# Mutating a minibinder against a DUF4252 domain-containing protein

The target is a DUF4252 domain-containing protein from Bacteroidaceae.

Target sequence: MKRMYILGALLWLCSFVTYAQENLFDRFSEMEGVTSVYVSKAMFSMMSDIKVDGLQLEGIGQKLESLQVLNSEKASVIQKLREAVTGFTPKHGYESLVRVRDDGEKVDILLKKHSNSINEFVVLADEPKEFTLIVITGRMSLQDIQDIIGEKKHK

Starting binder sequence: QERRRRRRRRRLSRERELIRIVLIILLIAIAILEANGTGNERLIRRLLRIFRRIADEFGDEELEEIGDRIYERILGN

Co-folded model of the target and the binder:
């Protein structure tokens, strides 16, 4: 009798521990109605150049650690994503860089500084029928990012 | 009065600087997705729409031009 409740409680506790140890990408990437992209550090190290017209991103690939993208147009998933991203707060080390509100569209951009000069940039784009989460991590300082544009705009 | 005007101007300049950083981060994400070669055109289109929304809101002419060239290269021709 008590074994069933203890086992159920342990499974429930294990679920909480597993949930707390997984990032948002692992939780949502396998869900139906989710488009997910993950680019690893190994992939960045194999890229010789990242080129954007008007930008010179030479060497930036060596500073990138990961890119994670989640996108959904499915209402039930969007609701779950909205609930899951409520943890991106100053209490957890996230500083708001940008907040755009226009016609029911919400765009938030957040920065969390980690140890060893690792920065985490989070982009949340929340619309009634579409939700996008982008997480970029790397050793890029804000100054490194600014230098990318200023160095090459006339060449 | 003059000190308050100066402080407000520095705050606006600081906000514009942060907005440029955001736009650059979006461009980096787009570049990575394009270079990854996964056929992420729909997602790239989504990110470009987000980019253009922010750039238009804050009037960053330089980044608007960059975004327009990227749009034409990837999606226009």

All structures and outcomes described here come from model predictions, and none from experiment.

## I32→L and I50→R

In the starting binder, our parent sequence, I32 in helix 1 packs against target V39 and F44, and I50 in helix 2 against target A125 and T132. Against the target, the I32→L, I50→R form is predicted to perform worse than the parent sequence, and is dropped.

L32 now meets target F44, M47 and L67. R50 forms salt bridges with target E127 and E130, but binder R46 loses its own bridge to E127 and its hydrogen bond to the A125 backbone. The arginines may compete for partners, although either mutation could be responsible.

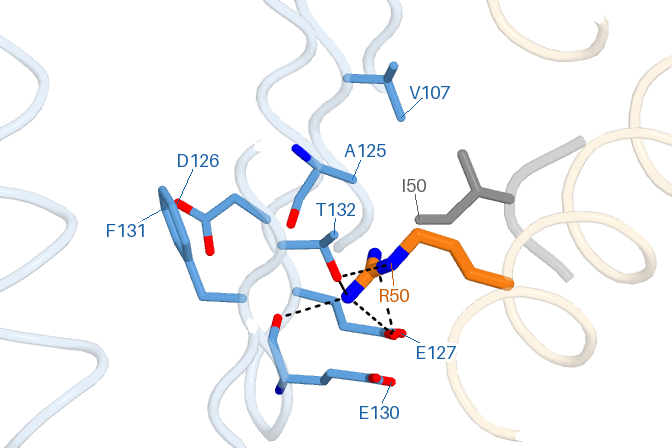
Binder I50→R near target A125, E127, E130 and T132, with the old side chain gray, the new one orange and target residues blue. Throughout, dashed lines are the polar contacts of just the one model drawn; the text counts only contacts that most of the models share.

## I24→S and I54→V

Binder I24 lies against I145 and I149 of a target helix, while I54 rests on V107 of a target strand. The I24→S and I54→V substitutions together are predicted to be neutral with respect to affinity, so the parent stays.

S24 still reaches target I149, and V54 shifts to target V98. Both smaller side chains retain some packing, which may be enough.

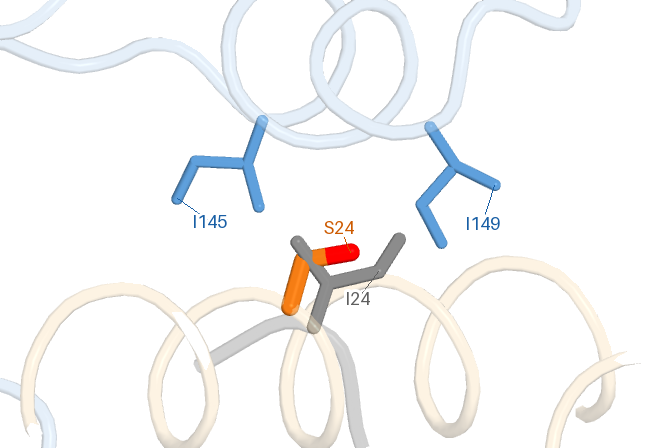
Binder I24→S beside target I145 and I149.

## R20→H

R20, in binder helix 1, only grazes target I149. In the model, R20→H seems to leave affinity intact, and it is not carried forward.

The histidine ring packs on I149, while binder L27 loses target L55. A new contact need not bring a net gain.

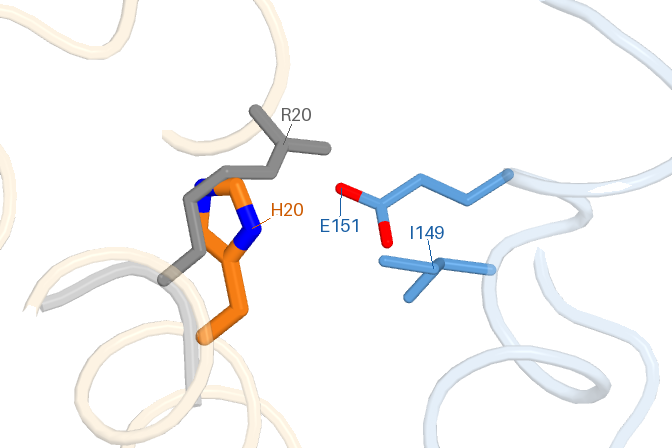
Binder R20→H with target I149 and E151.

## A35→I and E62→S

Binder A35, late in helix 1, brushes target M47, and E62 in helix 3 brushes target I149. Against the target, the A35→I, E62→S form is predicted to perform on a par with the parent sequence, which is retained.

I35 reaches I50 in a target loop, and S62 just skims target K152. Both positions probably lie at the rim, where a side chain's size matters less.

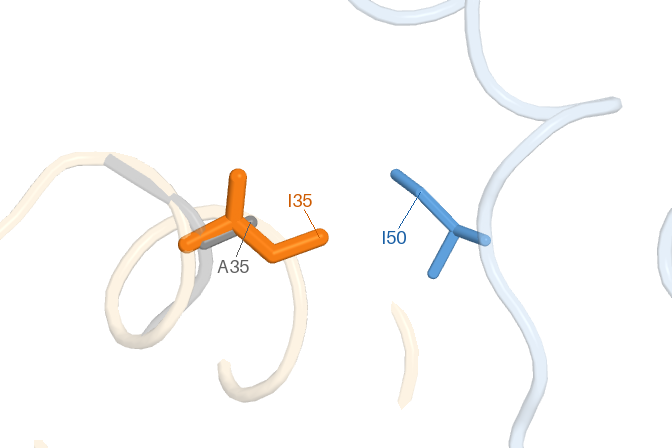
Binder A35→I near target I50, with the old binder laid onto the new pose.

## E62→Y and R73→Q

Both residues belong to binder helix 3, where E62 has only slight contact with target I149, and R73 with target D53. The E62→Y and R73→Q substitutions are jointly neutral for predicted affinity and are set aside.

Y62 packs against I149, while Q73 remains at the fringe of D53. Position 62 has now accepted a small polar residue and an aromatic one, suggesting that it contributes little.

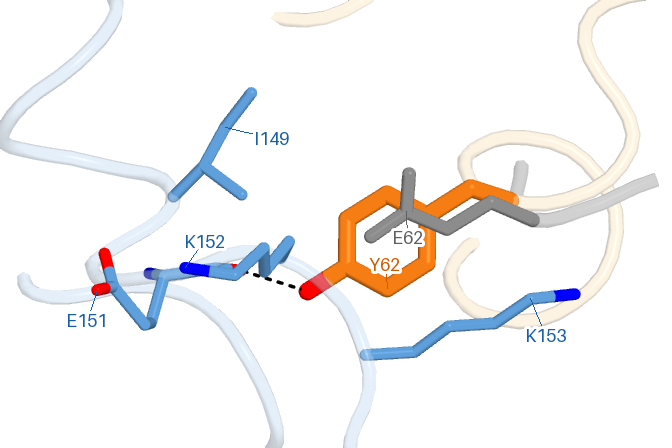
Binder E62→Y with target I149, E151, K152 and K153.

## R20→I and I25→F

Binder R20 sits at the edge of target I149, whereas I25, further along helix 1, nestles among target F121, I136 and I145. R20→I with I25→F seems to leave modelled affinity intact, so neither is kept.

I20 packs on target I145, and F25 on target L64, I136 and M140. The hydrophobic patch around position 25 apparently has room for a ring.

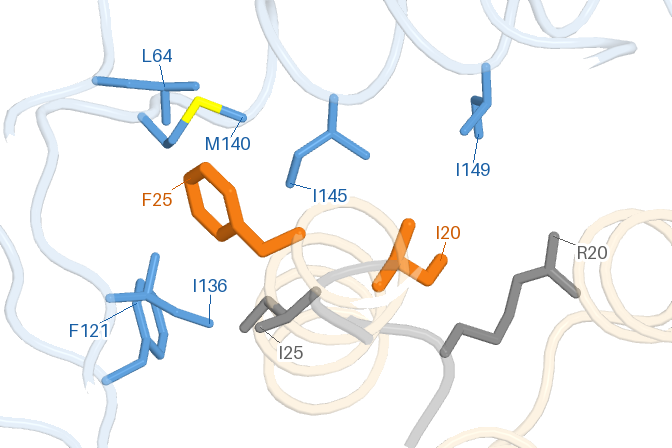
Binder I25→F and R20→I among target L64, F121, I136, M140, I145 and I149.

## L47→K

L47, in binder helix 2, packs against I134 on a target strand. Against the target, the L47→K form is predicted to perform far worse than the parent sequence, and is discarded.

The model can no longer place the binder with confidence, so there are no reliable new contacts to read. Burying a lysine's charge against a hydrophobic surface means stripping away its water, a likely cause of this large loss.

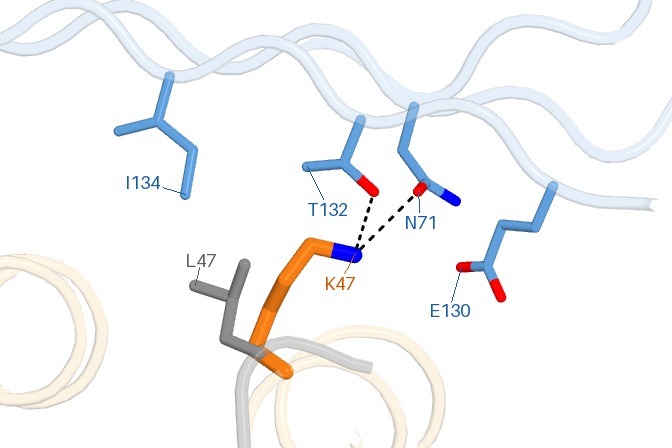
Binder L47→K with target N71, E130, T132 and I134.

## E17→D

E17, in binder helix 1, hydrogen-bonds to target Q146. The E17→D substitution is predicted to be neutral with respect to affinity, leaving the parent in place.

Aspartate is one carbon shorter and hardly reaches Q146. The bond appears dispensable, perhaps because water can satisfy both partners about as well.

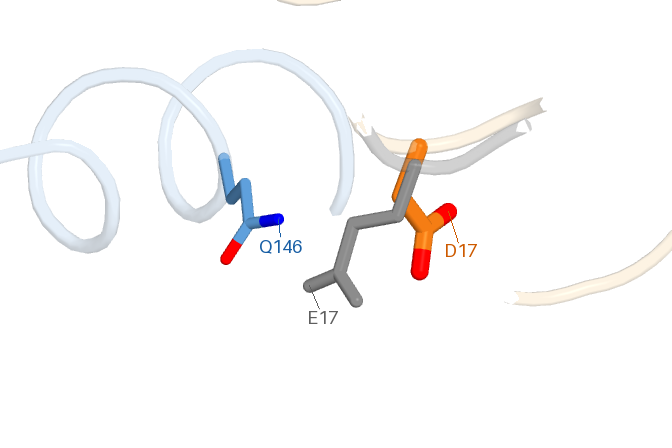
Binder E17→D next to target Q146.

## I25→V

Binder I25 contacts the hydrophobic target residues F121, I136 and I145. I25→V seems to preserve computed affinity, and the parent is unchanged.

V25 packs on target L64 and I136. Taken with the earlier phenylalanine, this suggests that the patch accommodates nonpolar side chains of quite different sizes.

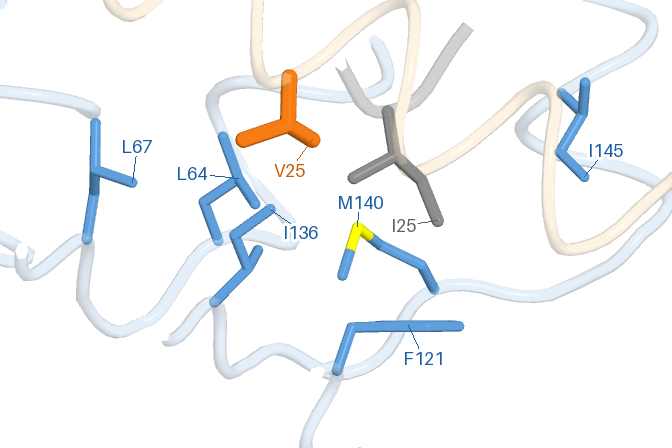
Binder I25→V among target L64, F121, I136 and I145.

## I24→V and E57→K

Binder I24 rests on target I145 and I149. E57, in helix 2, packs on target V100 and lies near the like charge of target D102. Against the target, the I24→V, E57→K form is predicted to match the parent sequence, and is not adopted.

V24 keeps both partners and adds target I148. K57 still packs on V100 and removes the like-charge pairing, but forms no salt bridge. Charge at 57 probably matters little.

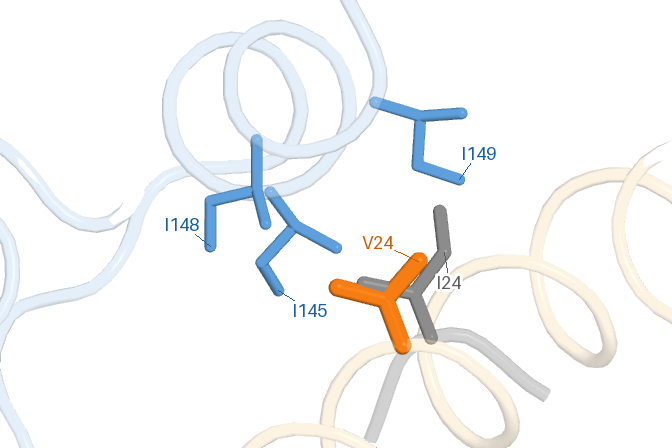
Binder I24→V against target I145, I148 and I149.

## A35→M and R73→A

Binder A35 and R73 make only glancing contact with target M47 and D53, respectively. The A35→M and R73→A substitutions together have a neutral predicted effect on affinity, so the parent stands.

M35 finds target I50, as isoleucine did, and A73 has no lasting target partner. Neither contact change appears to count for much.

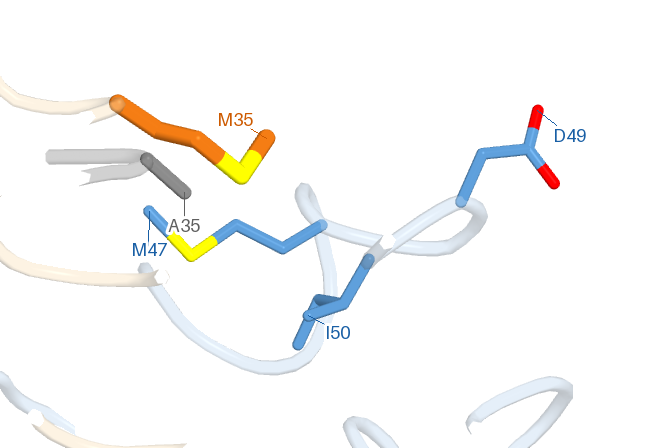
Binder A35→M near target M47, D49 and I50.

## F58→Y

F58, in binder helix 2, lightly touches target V100. F58→Y seems to enhance affinity in the model, and this mutant becomes the parent sequence.

Y58 itself makes no consistent target contact. The changes appear in binder helix 1, where E15 and I19 gain target L97, I21 trades target L142 for M140, and E17 and I24 lose Q146 and I149. The added hydroxyl may alter how the helices settle, but the contacts do not explain the gain.

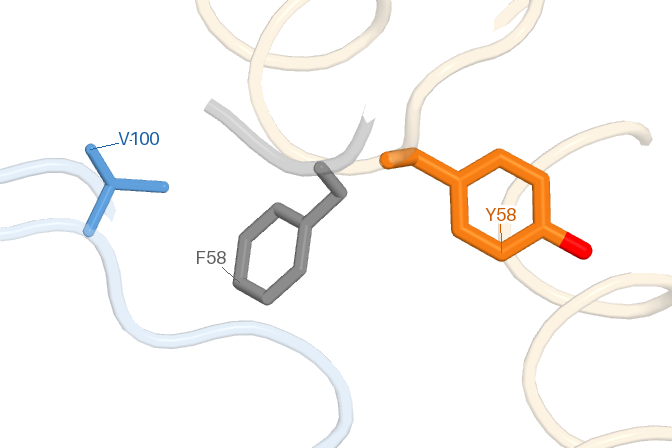
Binder F58→Y near target V100.

## I24→G

In the new parent, binder I24 packs against target I60. Against the target, the I24→G form is predicted to perform worse than the parent sequence, and is left behind.

The pose shifts, G24 only skims target I145, I148 and I149, and binder I19 loses target L97 and V98. Serine and valine were tolerated here, though in double mutants of the earlier parent. The position may need at least a small side chain, for packing or to steady the helix.

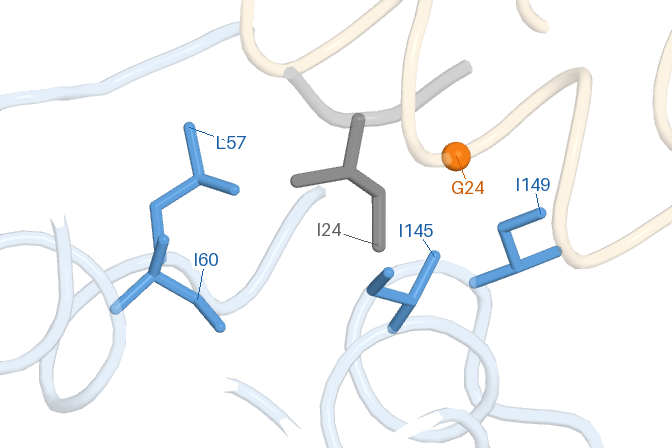
Binder I24→G with target L57, I60, I145 and I149.

## G39→D and R73→Q

Neither G39, in the loop after binder helix 1, nor R73 holds a stable target contact in this parent. The G39→D and R73→Q substitutions together reduce predicted affinity, and neither is retained.

D39 has no regular partner either, while Q73 hydrogen-bonds to the backbone of target K51. Binder E15 and I19 lose target L97. Glycine permits turn geometries that other residues resist, and R73→Q was tolerated in an earlier pair, so G39→D is a plausible cause, though it is never tested alone.

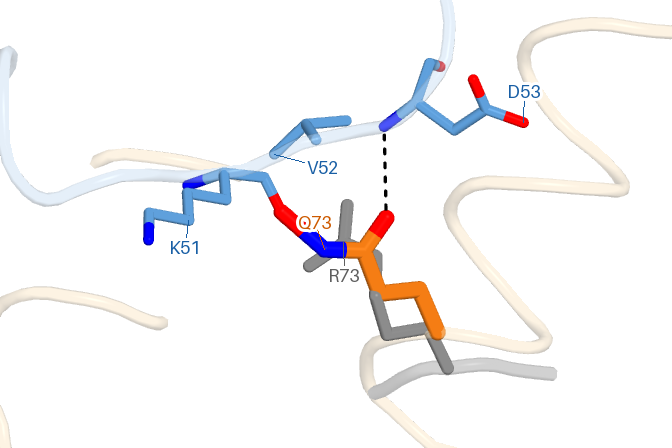
Binder R73→Q by target K51, V52 and D53, with the old binder laid onto the new pose.

## I19→A and V22→G

These helix 1 residues of the binder face the target's strands, I19 packing on L97 and V98, and V22 on I109 and F121. I19→A with V22→G seems to enhance modelled affinity greatly. This mutant, which also carries F58→Y, becomes the parent sequence.

A19 and G22 only brush target L97 and V98, with G22 also near I109. Meanwhile binder I24 regains target I145 and I149, and I21 picks up target Q146. Removing bulk may let helix 1 seat more comfortably between the target's strands and helix. We cannot divide the credit between the two mutations.

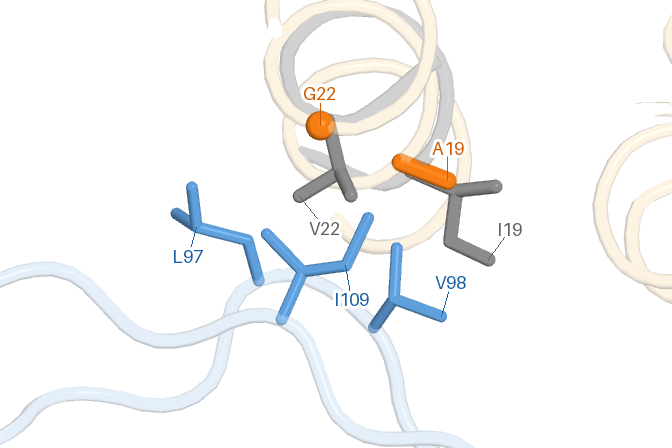
Binder V22→G and I19→A facing target L97, V98 and I109, with the old binder laid onto the new pose.

## N40→H

N40, in the loop between binder helices 1 and 2, makes marginal contact with target V37. Against the target, the N40→H form is predicted to perform about as well as the parent sequence, which stays.

H40 packs on V37, but binder I28 loses target L64 and Y58 loses target V98. These small changes may cancel.

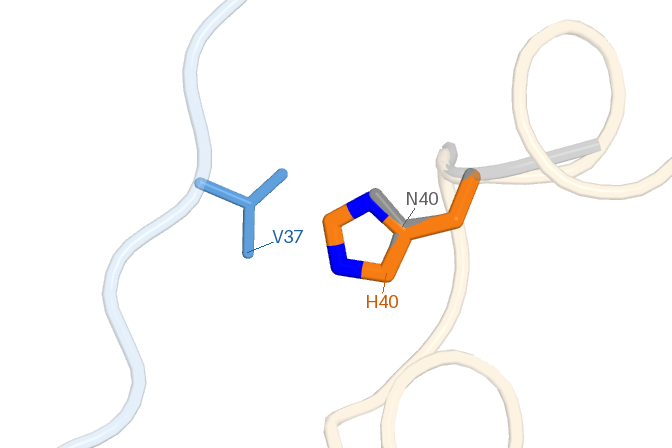
Binder N40→H beside target V37.

## E57→D

Binder E57 leans on target V100. The E57→D substitution is neutral with respect to computed affinity and is not taken up.

D57 keeps that contact, although binder I54 loses target I109. With lysine also tolerated earlier, position 57 seems to demand no particular length or charge.

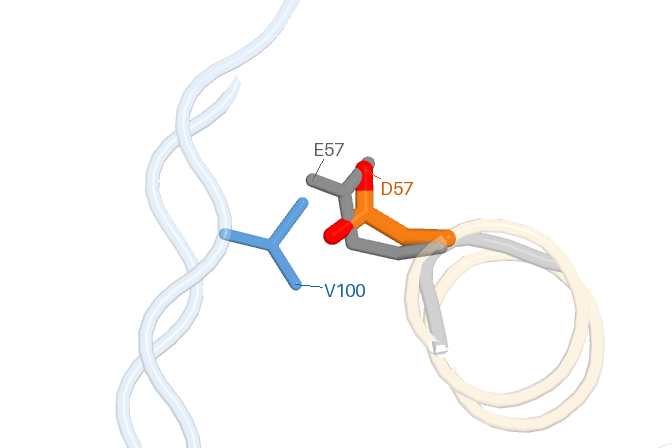
Binder E57→D against target V100.

## R53→F

R53, in binder helix 2, packs on target V100 and D102 and forms salt bridges with target D102 and E105. R53→F seems to leave predicted affinity intact, and the parent is kept.

F53 gives up the bridges but lies across target V100, D102, E105 and V107. Its added packing may compensate, or the bridges may have been worth little.

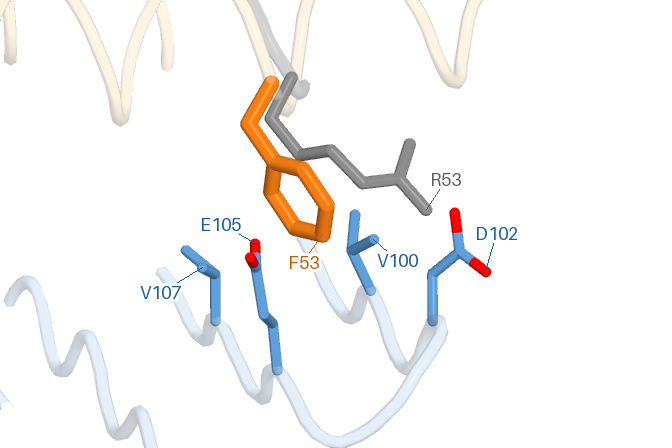
Binder R53→F over target V100, D102, E105 and V107.

## The final design and what the target favors

The best design overall carries I19→A, V22→G and F58→Y. It is predicted to bind far better than the starting binder, with a confidently modelled interface.

Final binder sequence: QERRRRRRRRRLSRERELARIGLIILLIAIAILEANGTGNERLIRRLLRIFRRIADEYGDEELEEIGDRIYERILGN

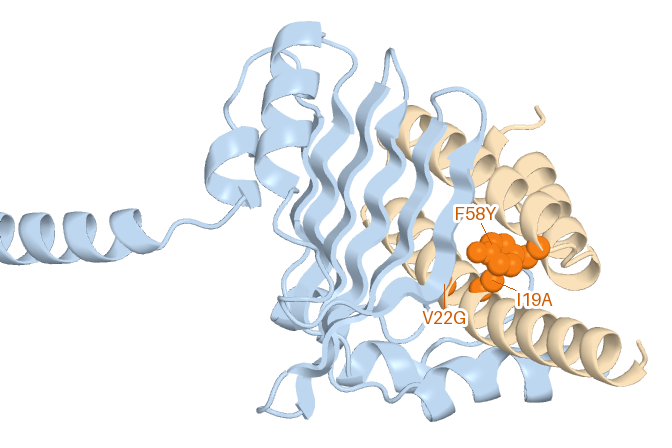
The final complex, with the target pale blue, the binder pale orange and side chains that differ from the start as orange spheres.

The predictions favor a largely hydrophobic interface. On binder helix 1, I21, I24 and I25 cover the target helix around I145, while I28, I32 and L33 meet target residues including V37, F44, L57 and L67. Position 25 accepts several nonpolar sizes, and position 24 appears to need a side chain. Positions 19 and 22 do best when both are small.

On binder helix 2, L43, L47, I50 and I54 lie along the target's strands, with L47 on target I134 the clearest case for a nonpolar residue. Tyrosine is favored over phenylalanine at 58, and in the final model it packs on target V98 and hydrogen-bonds to the backbone of target R99. Binder R42 and R46 pair with the target's acidic E73, E127 and E130, although neither arginine is mutated. Binder positions 17, 20, 35, 40, 53, 57 and 62 tolerate change without a predicted gain.

The predictions argue most strongly against lysine at binder position 47. They also disfavor glycine at 24, I32→L combined with I50→R, and G39→D combined with R73→Q.